User: Which surface of the target, a DUF2513 domain-containing protein from Betaproteobacteria, does this nanobody cover?

Target: MTRDMDLVREILLAIDGHERGYAPQQMKFEGFTDEQIGYHVYILGQAGLLEVADASSIDGSSPKAIPINLTWAGHEFLANAREQSHWLQAKKLMKGAGEGSFQIWQSVLTKVVMNSLGL

Starting nanobody: QVQLQESGGGLVQPGGSLRLSCAASGRTISDYDASWFRQAPGKEREFVATAVVKYGRTFYADSVQGRFTVSRDNAKNTVYLQMNSLKPEDTAVYYCAISQELGPGRFLKYWGQGTQVTVSS

Folding the sequences together gives this model.
Amino acid sequence: MTRDMDLVREILLAIDGHERGYAPQQMKFEGFTDEQIGYHVYILGQAGLLEVADASSIDGSSPKAIPINLTWAGHEFLANAREQSHWLQAKKLMKGAGEGSFQIWQSVLTKVVMNSLGL
Amino acid sequence: QVQLQESGGGLVQPGGSLRLSCAASGRTISDYDASWFRQAPGKEREFVATAVVKYGRTFYADSVQGRFTVSRDNAKNTVYLQMNSLKPEDTAVYYCAISQELGPGRFLKYWGQGTQVTVSS
Repeated sequence: MTRDMDLVREILLAIDGHERGYAPQQMKFEGFTDEQIGYHVYILGQAGLLEVADASSIDGSSPKAIPINLTWAGHEFLANAREQSHWLQAKKLMKGAGEGSFQIWQSVLTKVVMNSLGL
Repeated sequence: QVQLQESGGGLVQPGGSLRLSCAASGRTISDYDASWFRQAPGKEREFVATAVVKYGRTFYADSVQGRFTVSRDNAKNTVYLQMNSLKPEDTAVYYCAISQELGPGRFLKYWGQGTQVTVSS
């Protein structure tokens, strides 16, 4: 299963936008399956962007986790990824949502935001 | 050596209730997240419920929310799943599991042997 940075962003936005600091009990995103969402929550936990609880089974087709809350690092990433125009510019530079390392994504997003501020 | 033994399964009519138990040995469950999974014939094993130790929170699959309750009794080293308003779709082998976070998003997990729940008239 390919890491989709559009889904990464949608998950972080949904949790950030929740009226409480804990994640919403359920998340659905048009064009993404529950398996994709569960897998992306799992790897976001590995990346340290979310606190998560394990929900993986031995017979499941993908690792799965439940989101608990954004970490400090999760908020920091989202701060640079929130604005749609910045996101679309970064995605164009990365040649799509399924390409590039996370470190490169962070660097590109930082550059896009700094340019928008005239820095 | 960690061992988990489920019990309390059986045959029940739609709308009925069952309480599953999971007795642990070799580890103290108070230090672990405790979860329930289920597997229907020909399907993948799916998440049902978890009690997260660190945050004192419980989480449920959409299909069981409001009907099932996960709990624990640390003195008995036992995890429970109270299942109410049972439906034929709840028919499965139910497994308990305990897990410990080793690092960000990395878990060590131990599984029980399973107990059969059958919901049918």

Expert: It covers two short strands and their neighboring loops, beside a helix. Numbering is sequential along each chain, with no antibody scheme. Every structure and outcome here is computed, and none has experimental support.

User: The first candidate has F59N in CDR2, where the phenylalanine rests on target Ile66, and S99T in CDR3, where the serine grazes target Asp54. How is predicted binding affected?

Expert: Positively, so this becomes the current lead. Asn59 keeps the Ile66 contact and hydrogen-bonds to target Gln25, while Thr99 still only grazes Asp54. The new bonds are the likelier cause, though neither mutation appears alone.

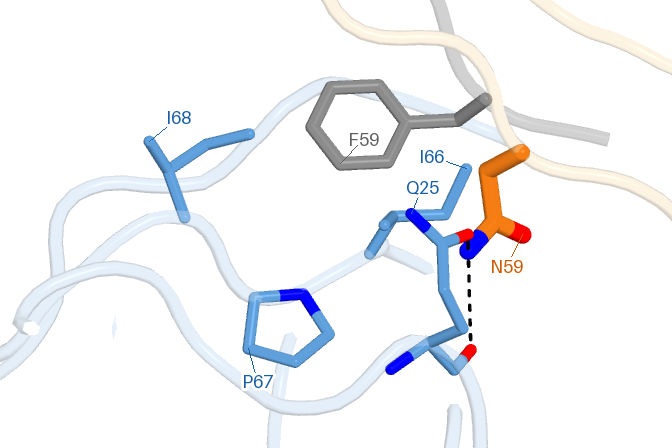
F59N near target Gln25 and Ile66, with the old side chain gray, the new one orange and target residues blue. Each close-up shows one of several predicted models, with close polar atoms joined by dashes; the description keeps to bonds found in a majority of the models.

User: Binder Thr58 makes a backbone hydrogen bond to target Gln25, and binder Lys109 a salt bridge with target Asp54. Do T58I and K109R hurt or help?

Expert: They hurt predicted binding badly. Arg109 keeps the bridge and adds hydrogen bonds, but binder positions 58 and 59 both lose their bonds to Gln25, which may explain the drop.

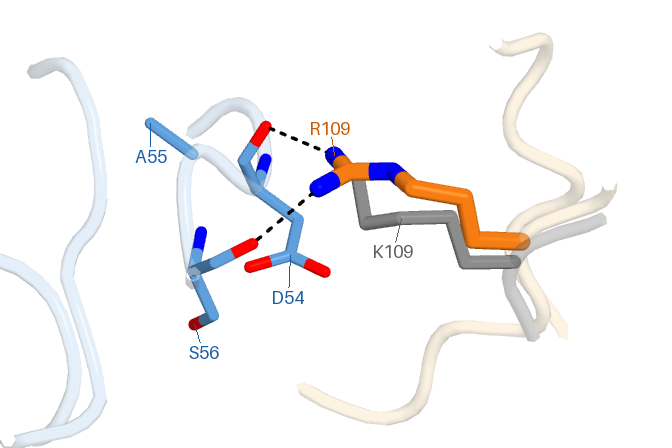
K109R near target Asp54 and Ser56.

User: Binder Val52 touches target Ala53 and Ile68, and binder Phe107 lies against target Tyr42, Val52 and Asp54. Would V52Y with F107Y be a gain or a loss?

Expert: A large predicted loss. The nanobody has no reliable placement, so contacts cannot show which tyrosine is responsible.

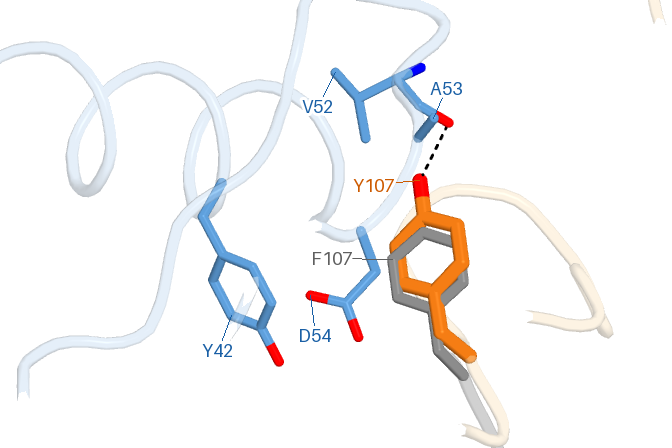
F107Y near target Tyr42, Val52 and Asp54.

User: Do R57G, G105N and F107S tighten or loosen the modelled complex? Besides that phenylalanine, they replace an arginine lying on target Tyr22 and a glycine skimming the target helix.

Expert: They loosen it greatly, leaving the pose uncertain. Removing two large packing side chains plausibly costs too much.

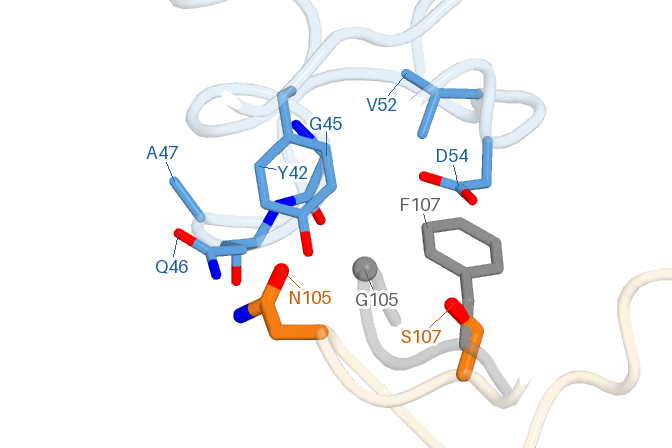
F107S and G105N overlaid on the lead's pose, near target Tyr42, Gly45 and Asp54.

User: Binder Glu101 sits near the like-charged target Glu51, and binder Pro104 brushes the helix. How do E101N and P104G, with V52F at the valine touching target Ile68, affect binding?

Expert: Negatively, in the prediction. Asn101 makes no lasting contact, and Phe52 keeps the valine's partners, but binder Tyr55 leaves Ile68. Crowding by the ring or extra flexibility from glycine could be responsible.

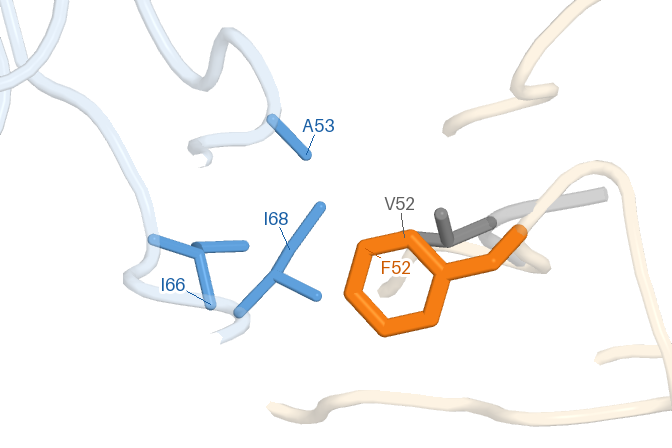
V52F near target Ala53, Ile66 and Ile68.

User: Does G105H alone hurt or help? The glycine only skims target Tyr42, Gly45 and Gln46.

Expert: It hurts predicted binding. His105 settles against Gly45 and Gln46 and adds a hydrogen bond, but binder Phe107 loses target Tyr42 and binder Val52 loses target Ile68. The bulk probably displaces more useful packing.

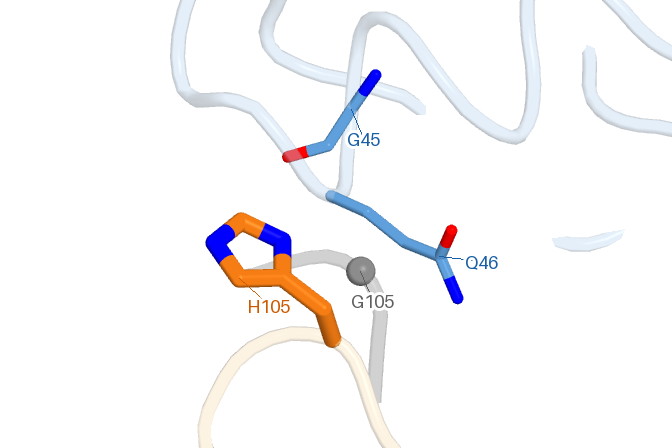
G105H near target Gly45 and Gln46.

User: Are R57E, P104V and F107L a gain or a loss? The old residues touch target Tyr22, the helix edge and the patch around target Tyr42, respectively.

Expert: A heavy predicted loss, with no trustworthy pose. Binder positions 57 and 107 again change together, so either or both may matter.

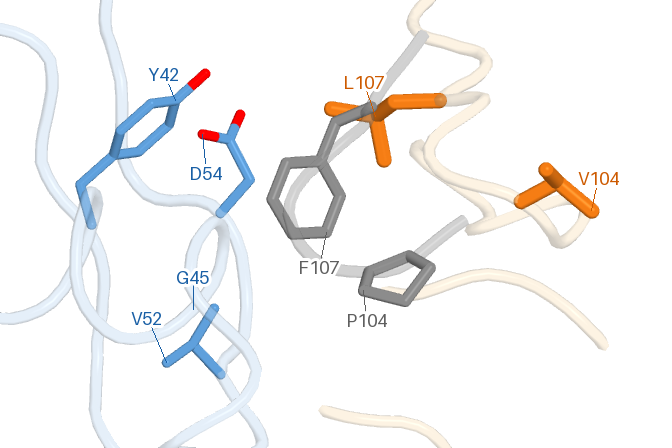
F107L and P104V overlaid on the lead's pose, near target Tyr42, Gly45 and Val52.

User: Y55F alters a ring on target Tyr22 and Ile68, and E101K reverses the charge facing target Glu51. Is the modelled complex tighter or looser?

Expert: Tighter, and this is now the current lead. Lys101 forms a salt bridge with Glu51, and Phe55 extends its packing to target Asn69. Turning repulsion into attraction probably helps, though both mutations may contribute.

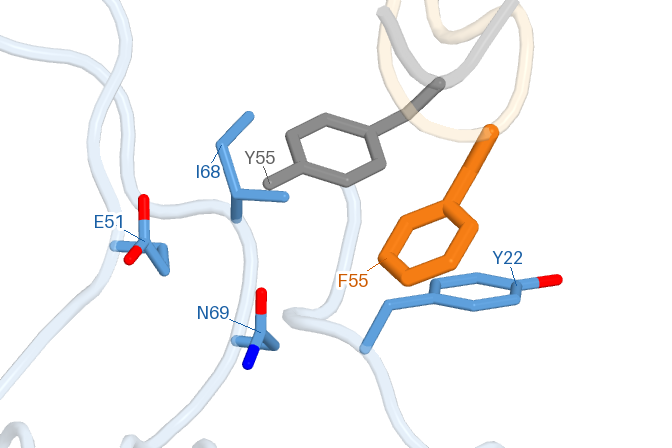
Y55F near target Tyr22, Ile68 and Asn69.

User: Binder Arg57 lies on target Tyr22 and hydrogen-bonds to the backbone of target Ala23. How does R57F affect binding?

Expert: Positively, by prediction, and it joins the current lead. Phe57 gives up that bond but touches both Tyr22 and target Ile68, and binder Tyr60 gains a backbone bond to target Gln26. An aromatic ring seems to suit this hydrophobic patch.

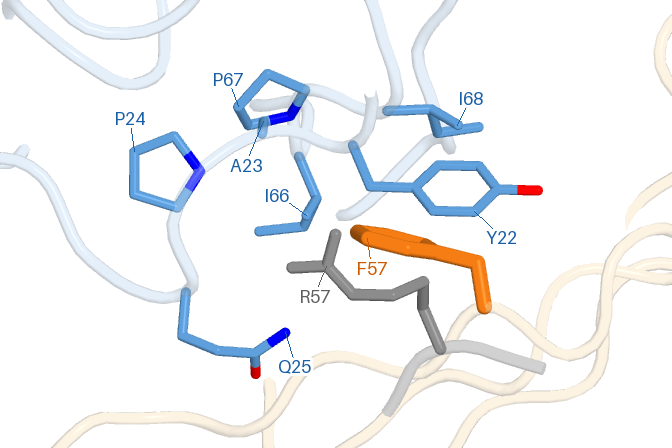
R57F near target Tyr22, Ala23 and Ile68.

User: Do V52L, N59S and K101Y hurt or help? The old residues engage target Ile68, Gln25 and Glu51, respectively.

Expert: They hurt considerably in the model. Leu52 still packs, but the salt bridge disappears, along with the CDR2 hydrogen bonds to Gln25 and the one to target Gln26. Those polar losses probably dominate.

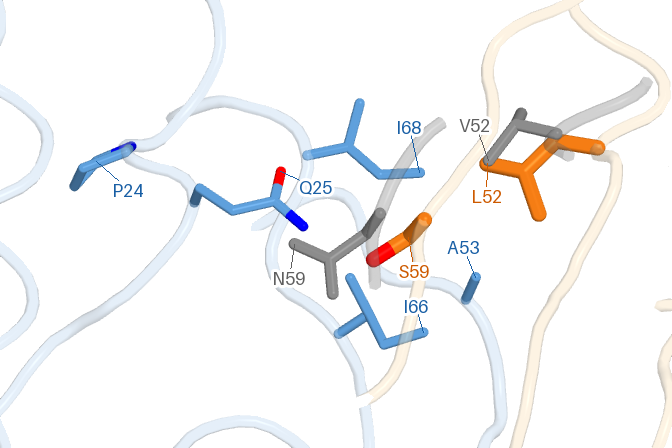
N59S and V52L near target Gln25, Ala53 and Ile68.

User: Binder Gly56 has no persistent target contact. Would G56D be a gain or a loss?

Expert: Neither, as predicted binding is about the same and the current lead stays. The aspartate makes no steady contact either.

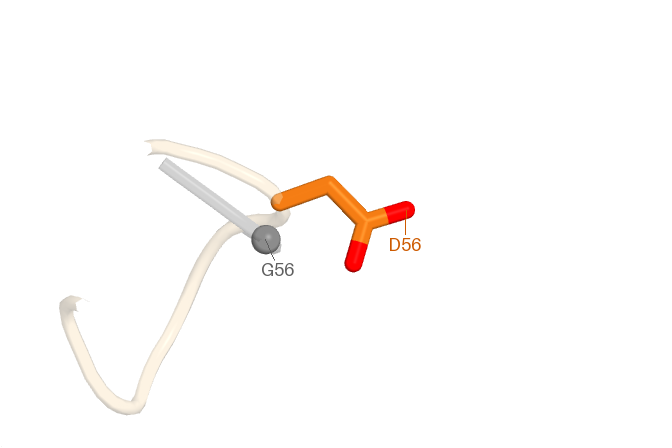
G56D, with no target residue close enough to draw.

User: F55Y restores a hydroxyl to the ring on target Tyr22, and G105S replaces the glycine beside the helix. Do they tighten or loosen the complex?

Expert: Neither; computed binding hardly moves, so they are not kept. Tyr55 stays on Tyr22, and Ser105 hydrogen-bonds to target Tyr42 and Gln46. Serine appears to fit better than histidine, but its bonds bring no net gain here.

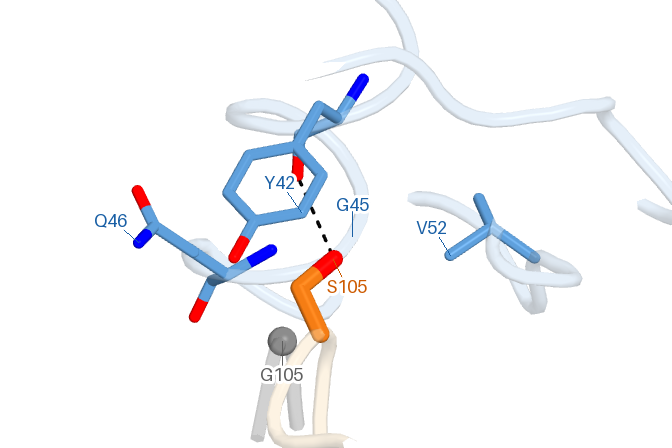
G105S near target Tyr42, Gly45 and Gln46.

User: What do N59F and K101W do, replacing the partners of target Gln25 and Glu51?

Expert: They affect predicted binding very negatively. Phe59 touches Gln25 and target Ile66, and Trp101 reaches target Gly45, but such packing apparently cannot replace the hydrogen bond and salt bridge.

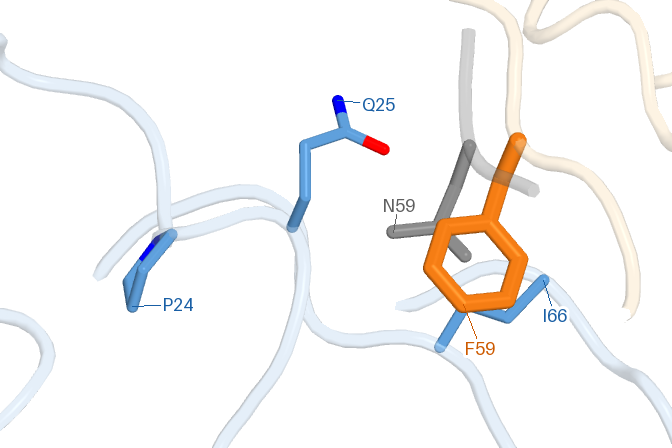
N59F near target Pro24, Gln25 and Ile66.

User: Binder Phe57 covers target Tyr22 and Ile68, while binder Phe107 and Lys109 meet target Asp54. Do F57T, F107H and K109H hurt or help?

Expert: They hurt severely in the prediction, which finds no dependable pose. Two hydrophobic rings and a positive charge go at once, so their effects cannot be separated.

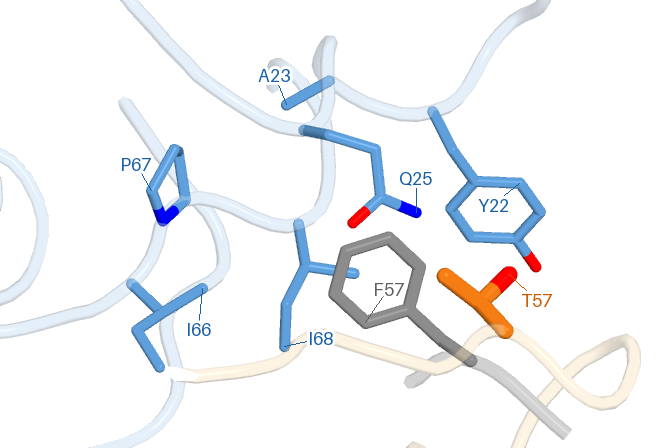
F57T near target Tyr22, Ile66 and Ile68.

User: Are F55L, T58S and F107Y a gain or a loss? The old residues contact target Tyr22, Gln25, and Tyr42 with Asp54, respectively.

Expert: A predicted gain, and all three enter the current lead. Ser58 and Tyr107 keep their contacts, while Leu55 only brushes Tyr22 and target Ile68. Binder Gln39 and Glu44 gain hydrogen bonds to target Asp59 and Ser61, but the local contacts don't explain the improvement. With Tyr107 tolerated here, V52Y is the stronger suspect in their earlier pairing.

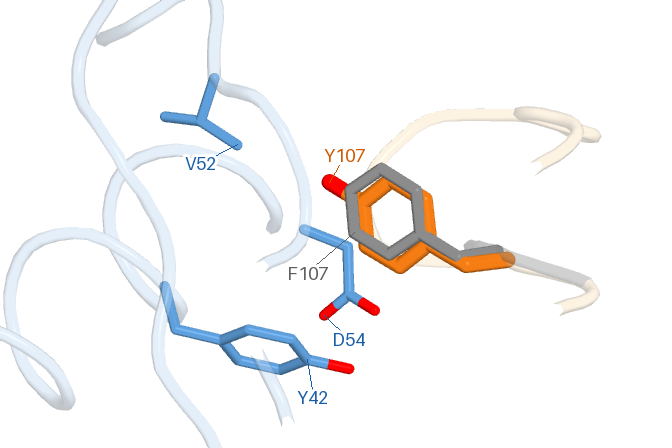
F107Y near target Tyr42, Val52 and Asp54.

User: V52S changes the valine on target Ile68, and K101R the lysine paired with target Glu51. Does the modelled complex tighten or loosen?

Expert: It loosens markedly. Arg101 keeps the salt bridge, but Ser52 scarcely reaches Ile68, and binder Glu44 and Trp111 lose contacts with the target loop. Lost hydrophobic packing is a plausible cause, though arginine may share the blame.

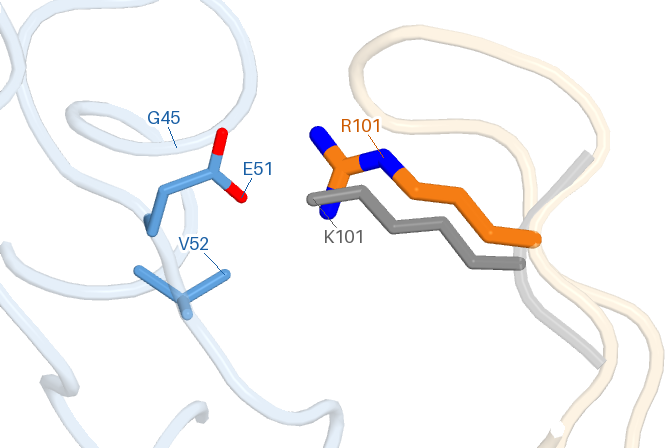
K101R near target Gly45, Glu51 and Val52.

User: How do D33L in CDR1, F57P and T99V affect binding? The aspartate and threonine graze target Ala53 and Asp54, and the phenylalanine covers target Tyr22 and Ile68.

Expert: Very negatively in the model, with no credible pose. Proline removes the ring and may distort CDR2, but it is not tested alone.

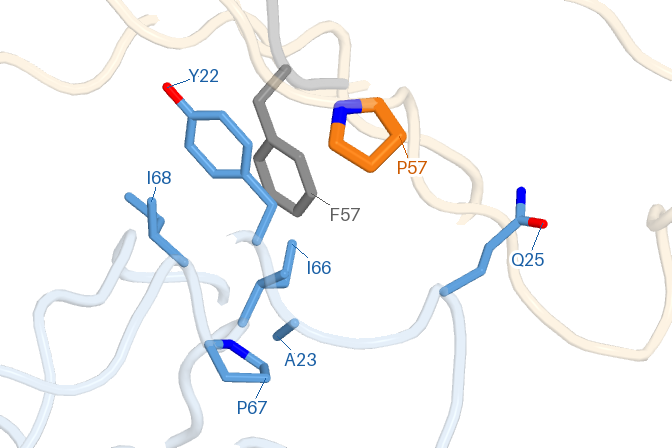
F57P near target Tyr22, Ile66 and Ile68.

User: Which design is best overall?

Expert: The current lead, carrying Y55L, R57F, T58S, F59N, S99T, E101K and F107Y. It has a confidently modelled interface and far better predicted binding than the start.

Final nanobody: QVQLQESGGGLVQPGGSLRLSCAASGRTISDYDASWFRQAPGKEREFVATAVVKLGFSNYADSVQGRFTVSRDNAKNTVYLQMNSLKPEDTAVYYCAITQKLGPGRYLKYWGQGTQVTVSS

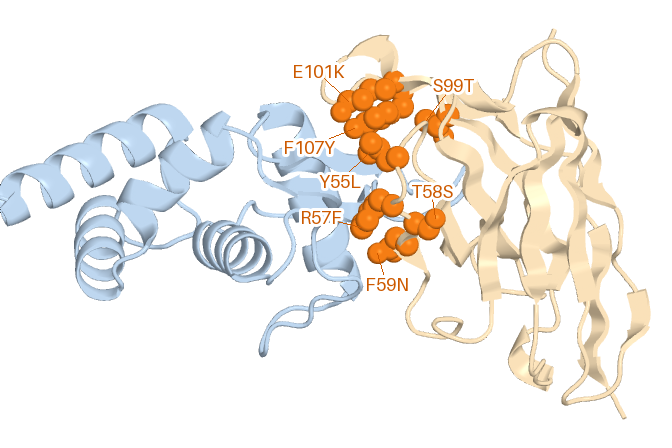
The final complex, with the target pale blue, the binder pale orange and side chains that differ from the start as orange spheres.

User: What does this target want from a binder?

Expert: The predictions favor an aromatic ring at binder position 57, against target Tyr22 and Ile68, and another at 107, against target Tyr42 and Asp54. They favor binder Val52 on Ile68, serine or threonine at 58 and asparagine at 59 for bonding to target Gln25, and lysines at 101 and 109 opposite target Glu51 and Asp54. Binder framework residues Phe37, Arg45, Phe47 and Trp111, never varied, hold the target loop around Ser57.

They disfavor histidine's bulk at 105, and designs that replace Val52, break the Gln25 bonds or lose either ring or salt bridge. Most of that evidence comes from combined mutations, so individual effects remain inferences.